# Mutating a minibinder against a leucine-binding protein domain

The target is a leucine-binding protein domain-containing protein from the Terrabacteria group, possibly a single domain of it.

Target sequence: MFNTLNGDSNVAFFKEYKSAGLTATGMPVVSVSIAEEEVKSIGTQYLDGQLTAWNYYQTTPGAANEAFVKAYKAKYGQDKPTSDPMEAAYVSVYLWKAMVEKAGSFDVEKVKAASDGVTFDAPEGKVTIDGATQHIYKTARIGKVGSDGLITEVWNSGSPVKPDPYLKAYPWAAGLS

Starting minibinder sequence: QSFFHLKDPESPRAERRMRQFIRMMAAMGYSSSQIVGIGGALAYAEAESIAEVNRFNKRFMKVLEEEAEYQRRLARQ

Folding the sequences together gives this model.
Amino acid sequence: MFNTLNGDSNVAFFKEYKSAGLTATGMPVVSVSIAEEEVKSIGTQYLDGQLTAWNYYQTTPGAANEAFVKAYKAKYGQDKPTSDPMEAAYVSVYLWKAMVEKAGSFDVEKVKAASDGVTFDAPEGKVTIDGATQHIYKTARIGKVGSDGLITEVWNSGSPVKPDPYLKAYPWAAGLS
Amino acid sequence: QSFFHLKDPESPRAERRMRQFIRMMAAMGYSSSQIVGIGGALAYAEAESIAEVNRFNKRFMKVLEEEAEYQRRLARQ
């Protein structure tokens, strides 16, 4: 099952899911708007074993993420999780910095012209700018919610996915029917 | 029955399902990496092994790139 619900709708959905006697093993659900913060607020009693799809999890292995999580929790509190949406904002800042350094300028057109192939050793792993689209190559990851309230990767795409906004830009993509 | 036909991901039937899924997700506004992640998770949920998910994903990412290339070519007309 594929779940696109946001916010408080997820609370109601998973409560009904559980009250109907459904389990993650019997009827797996893939959620696209449930990150570590949502697990913490909704509760593991409703979400344990459920699947998510992100590019980053707090538990992503590696020295860059270890340092990122440590610094984040030192600043905002040990009870605050890291997650894909907030890590993406962090990545955007440091990719912009790397693009400016390559261009030698703050001029937007010069920065864009120099940006292709610029990388950053992000908490999620090495990310790369695609200059043609101005979007980021990212690894697709599946995470499973644990009883500890963390989300642990159970699979990834093996390689970063080429970004392609052209799928969205065409009338056939916007109006499948 | 398997939505993506995980036992034979190279088949024309599996490819049609992959393209149908890609087009639907793109129409909903998902990025390429989101489409790969969601497709992978749905495959993971029905697969008997990680090897099946990896075989699906290898084909799926290729089909996604072909679909995107086709759309880029249409845009140049």
């Amino acid at each position: 099952m594929f779940n696109t619900l946001n916010g408080d709708s997820n609370v109601a959905f998973f409560k009904e899911y559980k009250s109907a006697g459904l389990t993650a093993t019997g009827m797996p659900v893939v959620s696209v708007s449930i990150a570590e913060e949502e697990v913490k607020s909704i509760g593991t009693q409703y979400l344990d074993g459920q699947l998510t799809a992100w590019n980053y999890y707090q538990t992503t292995p590696g020295a860059a993420n270890e340092a990122f999580v440590k610094a984040y929790k030192a600043k905002y509190g040990q009870d605050k999780p890291t997650s894909d949406p907030m890590e993406a904002a962090y990545v955007s800042v440091y990719l912009w910095k790397a693009m400016v350094e390559k261009a030698g300028s703050f001029d937007v057109e010069k920065v864009k012209a120099a940006s292709d192939g610029v990388t950053f050793d992000a908490p999620e792993g090495k990310v790369t700018i695609d200059g043609a689209t101005q979007h980021i190559y990212k690894t697709a990851r599946i995470g499973k919610v644990g009883s500890d309230g963390l989300i642990t990767e159970v699979w990834n795409s093996g390689s970063p996915v080429k970004p392609d906004p052209y799928l969205k830009a065409y009338p056939w993509a916007a109006g499948l029917s | 029955q398997s939505f993506f036909h995980l036992k034979d991901p190279e088949s024309p039937r599996a490819e049609r399902r992959m393209r149908q899924f890609i087009r639907m997700m793109a129409a909903m506004g998902y990025s390429s990496s989101q489409i790969v992640g969601i497709g992978g998770a749905l495959a993971y949920a029905e697969a008997e092994s990680i090897a099946e998910v990896n075989r699906f994903n290898k084909r799926f990412m290729k089909v996604l790139e072909e679909e995107a290339e086709y759309q880029r070519r249409l845009a140049r007309q």

All structures and binding effects described here are computed predictions that only experiments could confirm.

## Gly29Tyr, Gly37Ile and Ala45Met

The mutant carrying Gly29Tyr, Gly37Ile and Ala45Met falls far behind the starting sequence in the prediction. Beforehand, the binder's loop residue Gly29 grazes target Lys168, while in helix 2 Gly37 lies close to target Ala53, Ala140 and Ile142, and Ala45 rests on target Pro28. The mutant cannot be placed reliably on the target. Position 37 may lack room for a branched side chain, but the mutations are not tested separately.

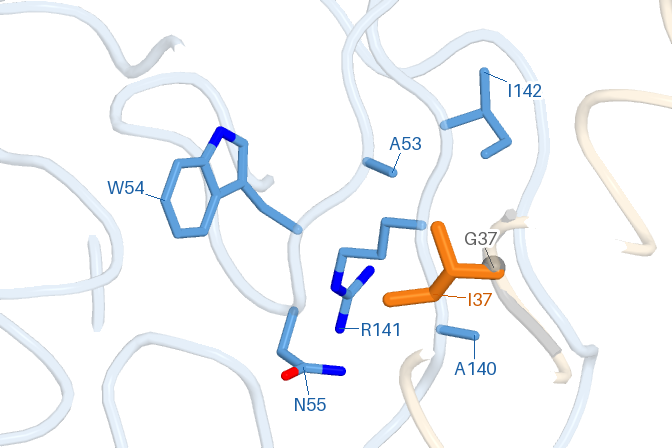
Gly37Ile is shown near target Ala53, Ala140 and Ile142, with the old side chain in gray, the new one in orange and target residues in blue. In every panel, a dashed line is a polar contact in that particular model; some don't hold up in repeat predictions, and the text doesn't count them.

## Tyr30Trp and Tyr44Trp

Together, Tyr30Trp and Tyr44Trp are predicted to be strongly deleterious. The binder's Tyr30 leans from its loop onto target Phe2, and Tyr44 in helix 2 fits against target Leu51, Ile142, Val154 and Trp155. No dependable binding mode emerges for the mutant. Tryptophan is still aromatic, so its larger ring may be the problem at either site.

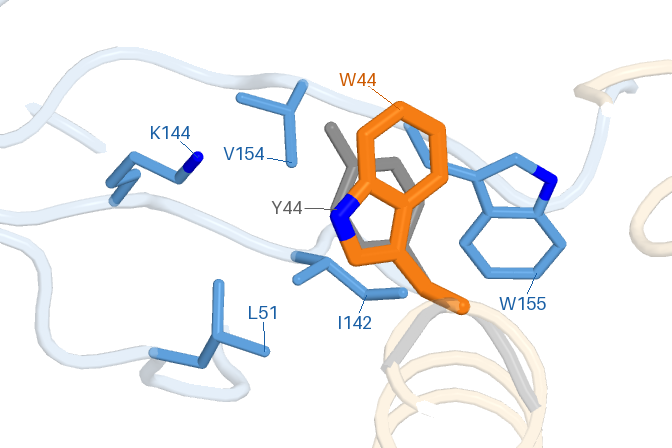
Tyr44Trp is shown among target Leu51, Ile142, Val154 and Trp155.

## Tyr30Glu, Val36Ala and Arg72Lys

With Tyr30Glu, Val36Ala and Arg72Lys, the binder underperforms in silico. Its placement becomes uncertain, leaving only the old contacts as clues. Glutamate would put a charge beside target Phe2, and alanine would cover less of target Ala140 and Val161. In helix 3, lysine stays positive but may not reproduce Arg72's salt bridge to target Asp164 or its contact with target Tyr166.

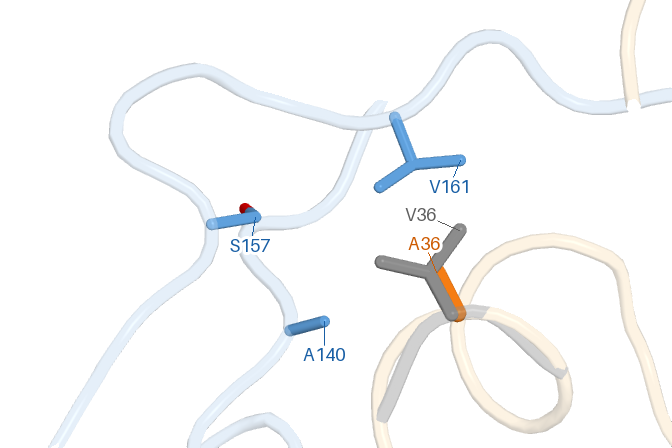
Val36Ala is shown beside target Ala140, Ser157 and Val161.

## Ser31Asn

Ser31Asn is predicted to be beneficial, and this mutant becomes the parent sequence. The loop position is peripheral: serine brushes target Lys168, and asparagine brushes target Leu167. Elsewhere in the binder, Tyr30 gains contact with target Val32, Ser33 hydrogen-bonds to target Asn55, and Ile50 meets target Trp155. The benefit may therefore be indirect, through the way the loop positions the helices.

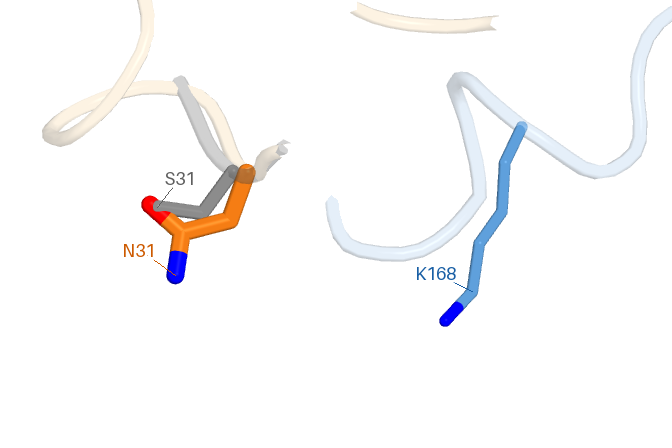
Ser31Asn is shown near target Lys168.

## Ser32Asn and Gly37Leu

Combining Ser32Asn with Gly37Leu is predicted to destabilize the complex severely. Early in helix 2, the binder's Ser32 hydrogen-bonds to the backbone of target Lys162 and Asp164, a geometry that a longer side chain may not match. The mutant has no trustworthy bound structure. Like isoleucine earlier, leucine at position 37 could keep the helix from approaching target Ala53, Ala140 and Ile142.

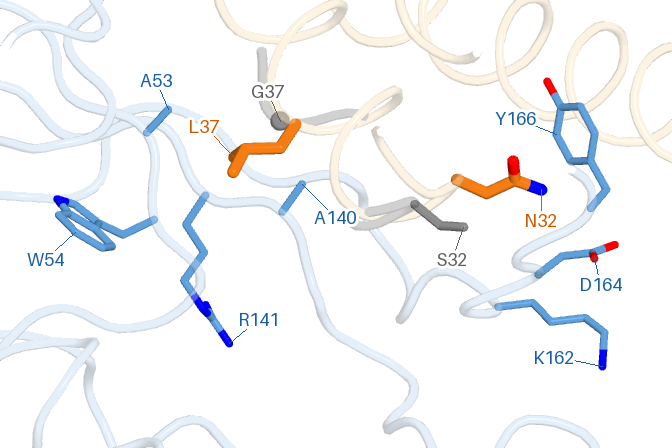
Ser32Asn and Gly37Leu are shown with target Ala53, Ala140, Lys162 and Asp164.

## Glu65His and Leu74Arg

The helix 3 mutations Glu65His and Leu74Arg come out ahead in the prediction, and both enter the parent sequence. Histidine settles against target Lys162, which glutamate only skimmed. Arginine just reaches target Tyr170, whereas leucine had no lasting partner. The improvement comes even though the binder's Arg72 loses its salt bridge to target Asp164 in this model. Closer packing at position 65 may contribute, but neither mutation can be credited alone.

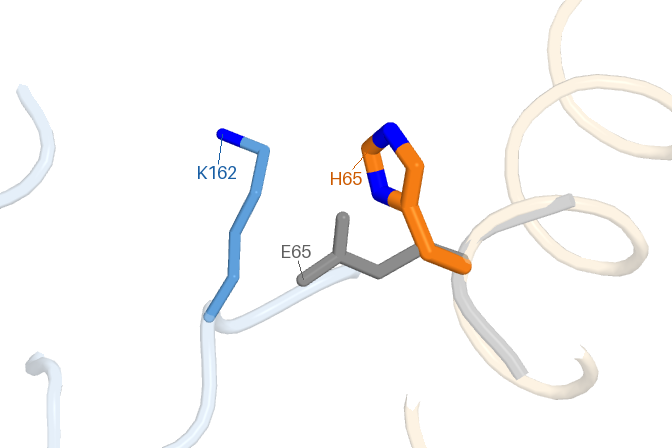
Glu65His is shown next to target Lys162.

## Ala27Arg, Ser33Thr and Ala45Met

The mutant with Ala27Arg, Ser33Thr and Ala45Met outperforms the parent sequence in silico, and all three mutations are carried forward. Where alanine reached only target Pro28, Met45 spreads over target Pro28, Val29, Val30 and Leu51, a nonpolar patch suited to a flexible hydrophobic chain. Thr33 gives up serine's hydrogen bond to target Asn55, keeps target Val161 and adds target Lys138 and Ala140. Arg27 in helix 1 makes only glancing contacts around target Trp172.

The binder's Ile22 and Ala26 also gain contact with that tryptophan, and Ser32 forms a backbone-to-backbone hydrogen bond with target Asp164. In exchange, packing is lost between Tyr30 and target Val32, and between Ala68 and target Asp164. The credit cannot be divided, but the result suggests that Ala45Met's earlier setback came from the accompanying glycine replacements.

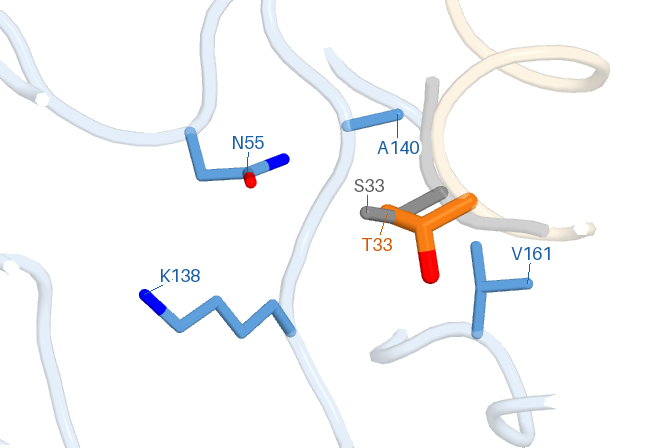
Ser33Thr is shown with target Asn55, Lys138, Ala140 and Val161.

## Tyr30Leu, Ile38Phe and Gly40Arg

Introducing Tyr30Leu, Ile38Phe and Gly40Arg leaves the binder far behind in the prediction. In the parent sequence, Tyr30 and Ile38 share target Phe2, Ile38 also meets target Val32, and Gly40 passes close to target Ile142 and Trp155. The mutant finds no convincing position. Reshaping the hydrophobic cluster could be responsible, as could putting a long, charged side chain where there was none.

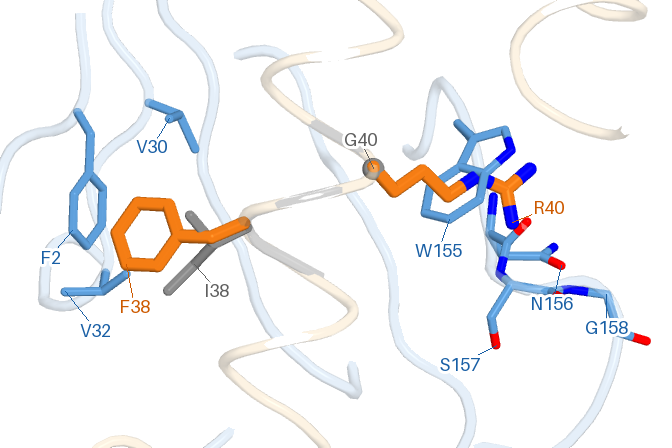
Ile38Phe and Gly40Arg are overlaid on the parent sequence's pose, near target Phe2, Val32 and Trp155.

## Met45Trp

On its own, Met45Trp is predicted to be deleterious. Tryptophan retains contact with target Pro28 but loses methionine's contacts with target Val29, Val30 and Leu51. A rigid ring apparently cannot follow this surface as a flexible chain does, so a larger hydrophobic residue ends up covering less of the patch.

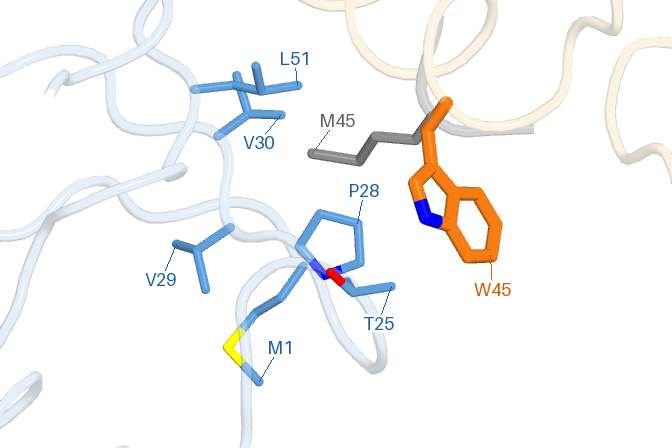
Met45Trp is shown against target Pro28, Val29, Val30 and Leu51.

## Tyr30Phe, Met45Gln and His65Glu

Tyr30Phe, Met45Gln and the reversion His65Glu together underperform by a wide margin in silico. The binder's Phe30 shifts from target Phe2 to target Thr4 and Val32, while binder Met28 picks up target Phe2. Gln45 keeps target Pro28 and Leu51 but loses target Val29 and Val30, plausibly because its amide suits them poorly. Glu65 again only skims target Lys162. The binder also loses Tyr44's contact with target Leu51 and Ser32's backbone-to-backbone bond with target Asp164, so the cost may be spread across the interface.

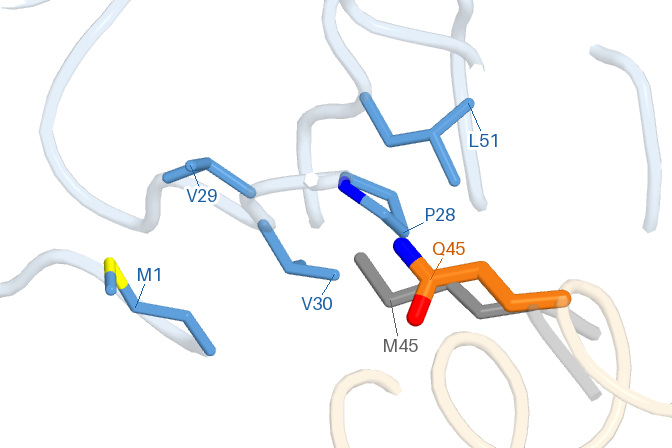
Met45Gln is shown with target Pro28, Val29, Val30 and Leu51.

## Thr33Tyr and Gln71Met

The pair Thr33Tyr and Gln71Met is predicted to destabilize the complex greatly. Tyr33 loses target Ala140 but reaches target Asn55 and Pro163 and hydrogen-bonds to the backbone of target Ile136. Met71, like glutamine, lies against target Tyr170 and Trp172. However, the binder's Ser32 loses its packing and backbone-to-backbone bond with target Asp164, and Tyr30 moves from target Phe2 to Thr4. The bulky new ring may make its contacts at the expense of its neighbors.

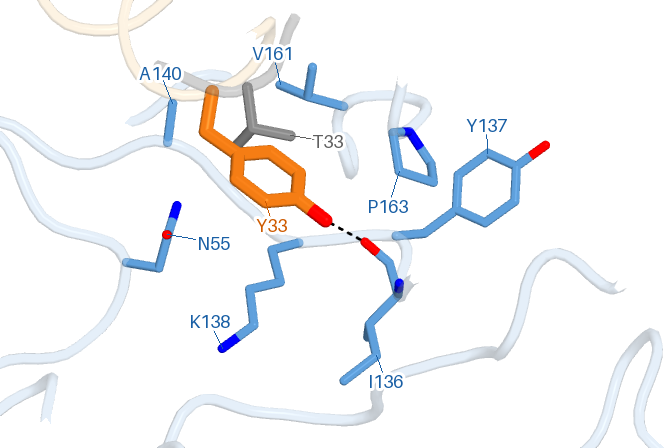
Thr33Tyr is shown among target Asn55, Ile136, Lys138, Val161 and Pro163.

## Gln71Leu

Gln71Leu comes out behind the parent sequence in the prediction. This helix 3 position contacts target Tyr170 and Trp172 with either side chain, but the binder's nearby Glu67 no longer packs against that tryptophan. The contacts explain little more, and a more hydrophobic residue brings no predicted advantage beside these rings.

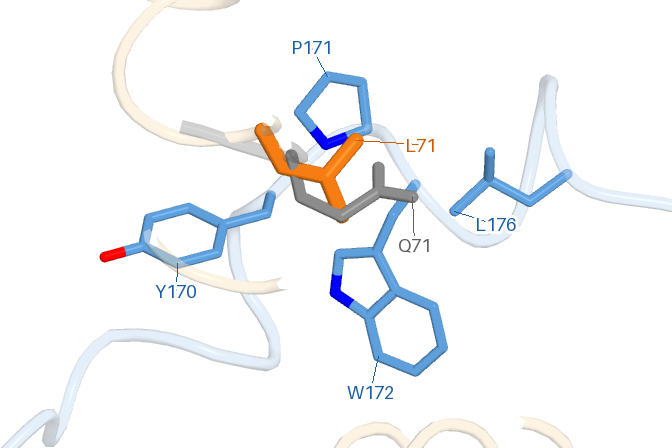
Gln71Leu is shown beside target Tyr170 and Trp172.

## Ala26Met, Arg27Ile and Ser32Glu

A strongly deleterious effect is predicted for Ala26Met, Arg27Ile and Ser32Glu in combination. In the parent sequence, Ala26 tucks against target Leu167 and Trp172, Arg27 is only loosely engaged, and Ser32 bonds to the target backbone at Lys162 and Asp164. The mutant's bound arrangement is unresolved. Methionine may crowd its site, and glutamate may both disrupt the hydrogen bonds and repel target Asp164.

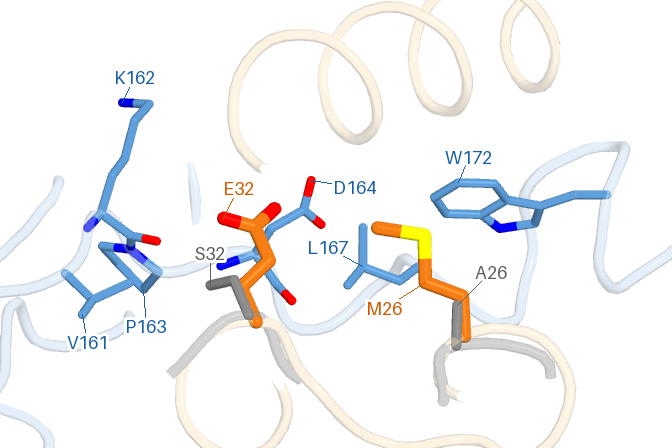
Ser32Glu and Ala26Met are overlaid on the parent sequence's pose, near target Lys162, Asp164, Leu167 and Trp172.

## Ile50Met

Ile50Met is predicted to be roughly neutral, and the parent sequence keeps isoleucine. Both side chains extend from helix 3 to rest on target Trp155. This contact seems to accept either a branched or an unbranched hydrophobic residue of similar size.

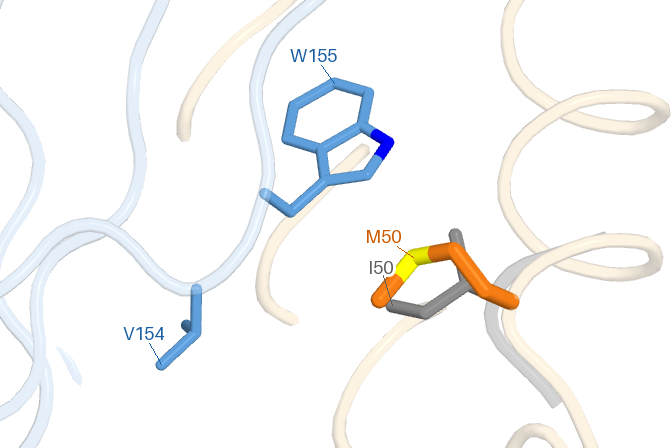
Ile50Met is shown near target Val154 and Trp155.

## Ile38Leu, Ala41Arg and Ala68Gly

The mutant bearing Ile38Leu, Ala41Arg and Ala68Gly underperforms heavily in silico. No reliable complex is modelled, so the explanation rests on the earlier contacts. The binder's Ala41 faces target Val30 and Ile142, an unpromising place for a large charged group. Leucine could alter the fit of position 38 against target Phe2 and Val32, and glycine could weaken helix 3, where Ala68 contacts the target only lightly.

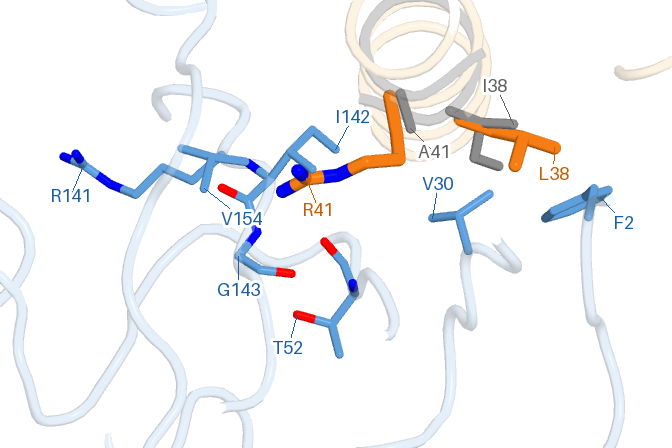
Ala41Arg and Ile38Leu are overlaid on the parent sequence's pose, near target Phe2, Val30 and Ile142.

## Ile38Gln, Asn54Leu and Ala75Arg

Ile38Gln, Asn54Leu and Ala75Arg jointly come out far behind in the prediction. Where this mutant would sit is unclear, but two of its mutations run against the existing chemistry. Gln38 offers a polar group to the hydrophobic target Phe2 and Val32, while the Leu54 side chain cannot replace asparagine's hydrogen bond to target Trp155. The binder's Ala75 only grazed target Pro171, making it a less obvious suspect.

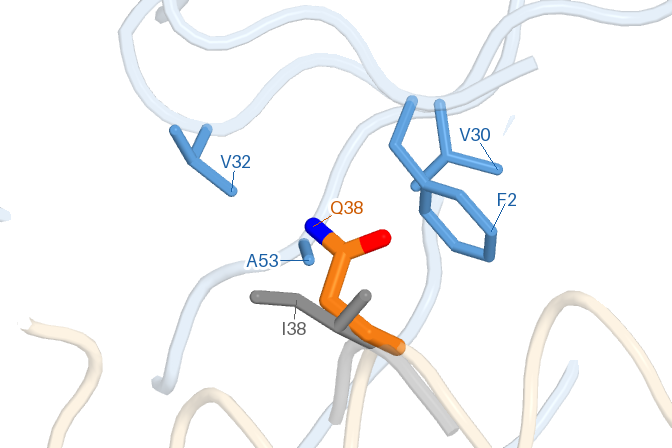
Ile38Gln is shown with target Phe2, Val30, Val32 and Ala53.

## Val36Phe

Val36Phe alone is predicted to destabilize the complex sharply. Valine fits between helix 2 and target Ala140 and Val161, and with phenylalanine the binder has no well-defined placement. The ring is probably too large for this space. Alanine here also belonged to a losing mutant, which is consistent with a preference for intermediate size, although that mutation was not isolated.

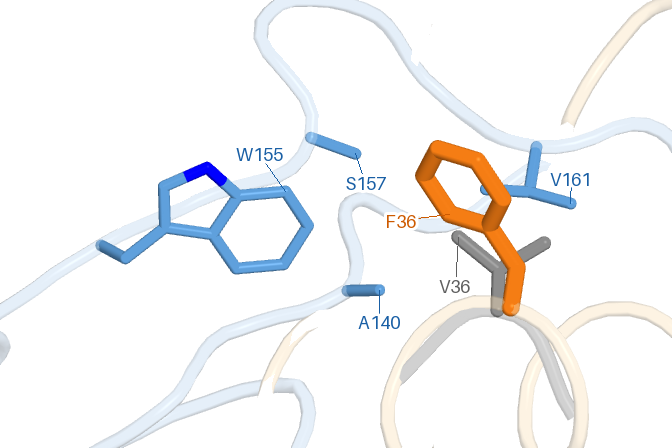
Val36Phe is shown among target Ala140, Trp155, Ser157 and Val161.

## Asn57Val and Glu67Asp

In helix 3, Asn57Val with Glu67Asp is predicted to be highly deleterious. Val57 still lies on target Trp155 but lacks asparagine's hydrogen bond to the backbone of target Ser157. The shorter Asp67 hardly reaches target Trp172. The binder's Ile22 also loses that tryptophan, and Val36 loses target Ala140. Both hydrogen bonding and side-chain reach may help to seat this helix.

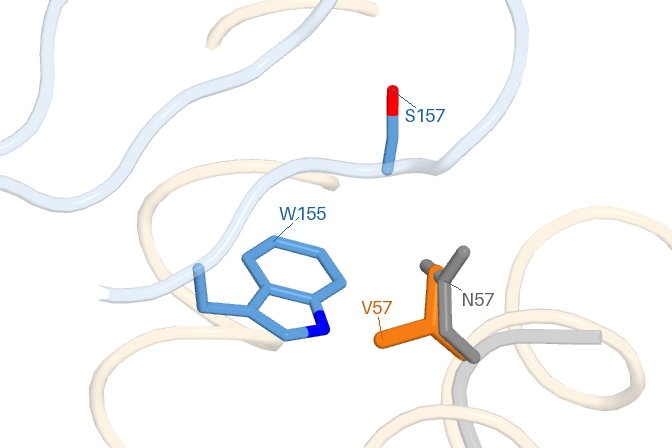
Asn57Val is shown beside target Trp155 and Ser157.

## What the predictions favor for this target

The best design carries Ala27Arg, Ser31Asn, Ser33Thr, Ala45Met, Glu65His and Leu74Arg. It far outperforms the starting sequence in silico, and its interface is modelled with confidence.

Final sequence: QSFFHLKDPESPRAERRMRQFIRMMARMGYNSTQIVGIGGALAYMEAESIAEVNRFNKRFMKVLHEEAEYQRRRARQ

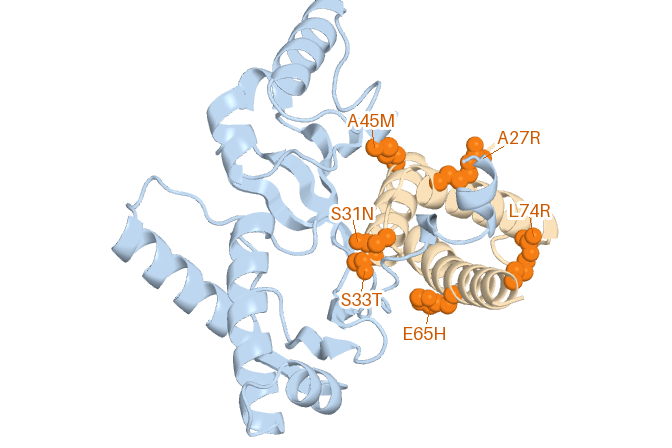
The whole final complex is shown with the target in pale blue, the binder in pale orange and the side chains that differ from the start as orange spheres.

The predictions favor a closely fitted, largely hydrophobic face on binder helix 2. Thr33 and Val36 supply compact side chains for target Ala140 and Val161, and Ala41 stays small against target Val30 and Ile142. Ile38 joins binder Met25 and Tyr30 around target Phe2. Tyr44 covers target Leu51 and Val154, while a flexible, nonpolar Met45 spans the patch around target Pro28 and Val30.

Around this face, the models favor short polar side chains that make hydrogen bonds: binder Ser32 to the target backbone at Lys162 and Asp164, Asn54 to target Trp155, and Asn57 to the backbone of target Ser157. Asparagine is also preferred to serine at binder position 31, despite little direct contact. Target Trp155 takes hydrophobic partners at binder positions 50 and 53, and target Trp172 is surrounded by binder Ile22, Arg23, Ala26, Glu67 and Gln71. Binder His65 rests on target Lys162, and Arg72 again forms its salt bridge with target Asp164 in the final model.

Single mutations argue most directly against phenylalanine at binder position 36, tryptophan at 45 and leucine at 71. With less certainty about the individual cause, the combined mutants also disfavor bulk at positions 33, 37, 40 and 41, polar residues at 38 and 45, and replacement of the binder's Tyr30, Ser32, Asn54 or Asn57.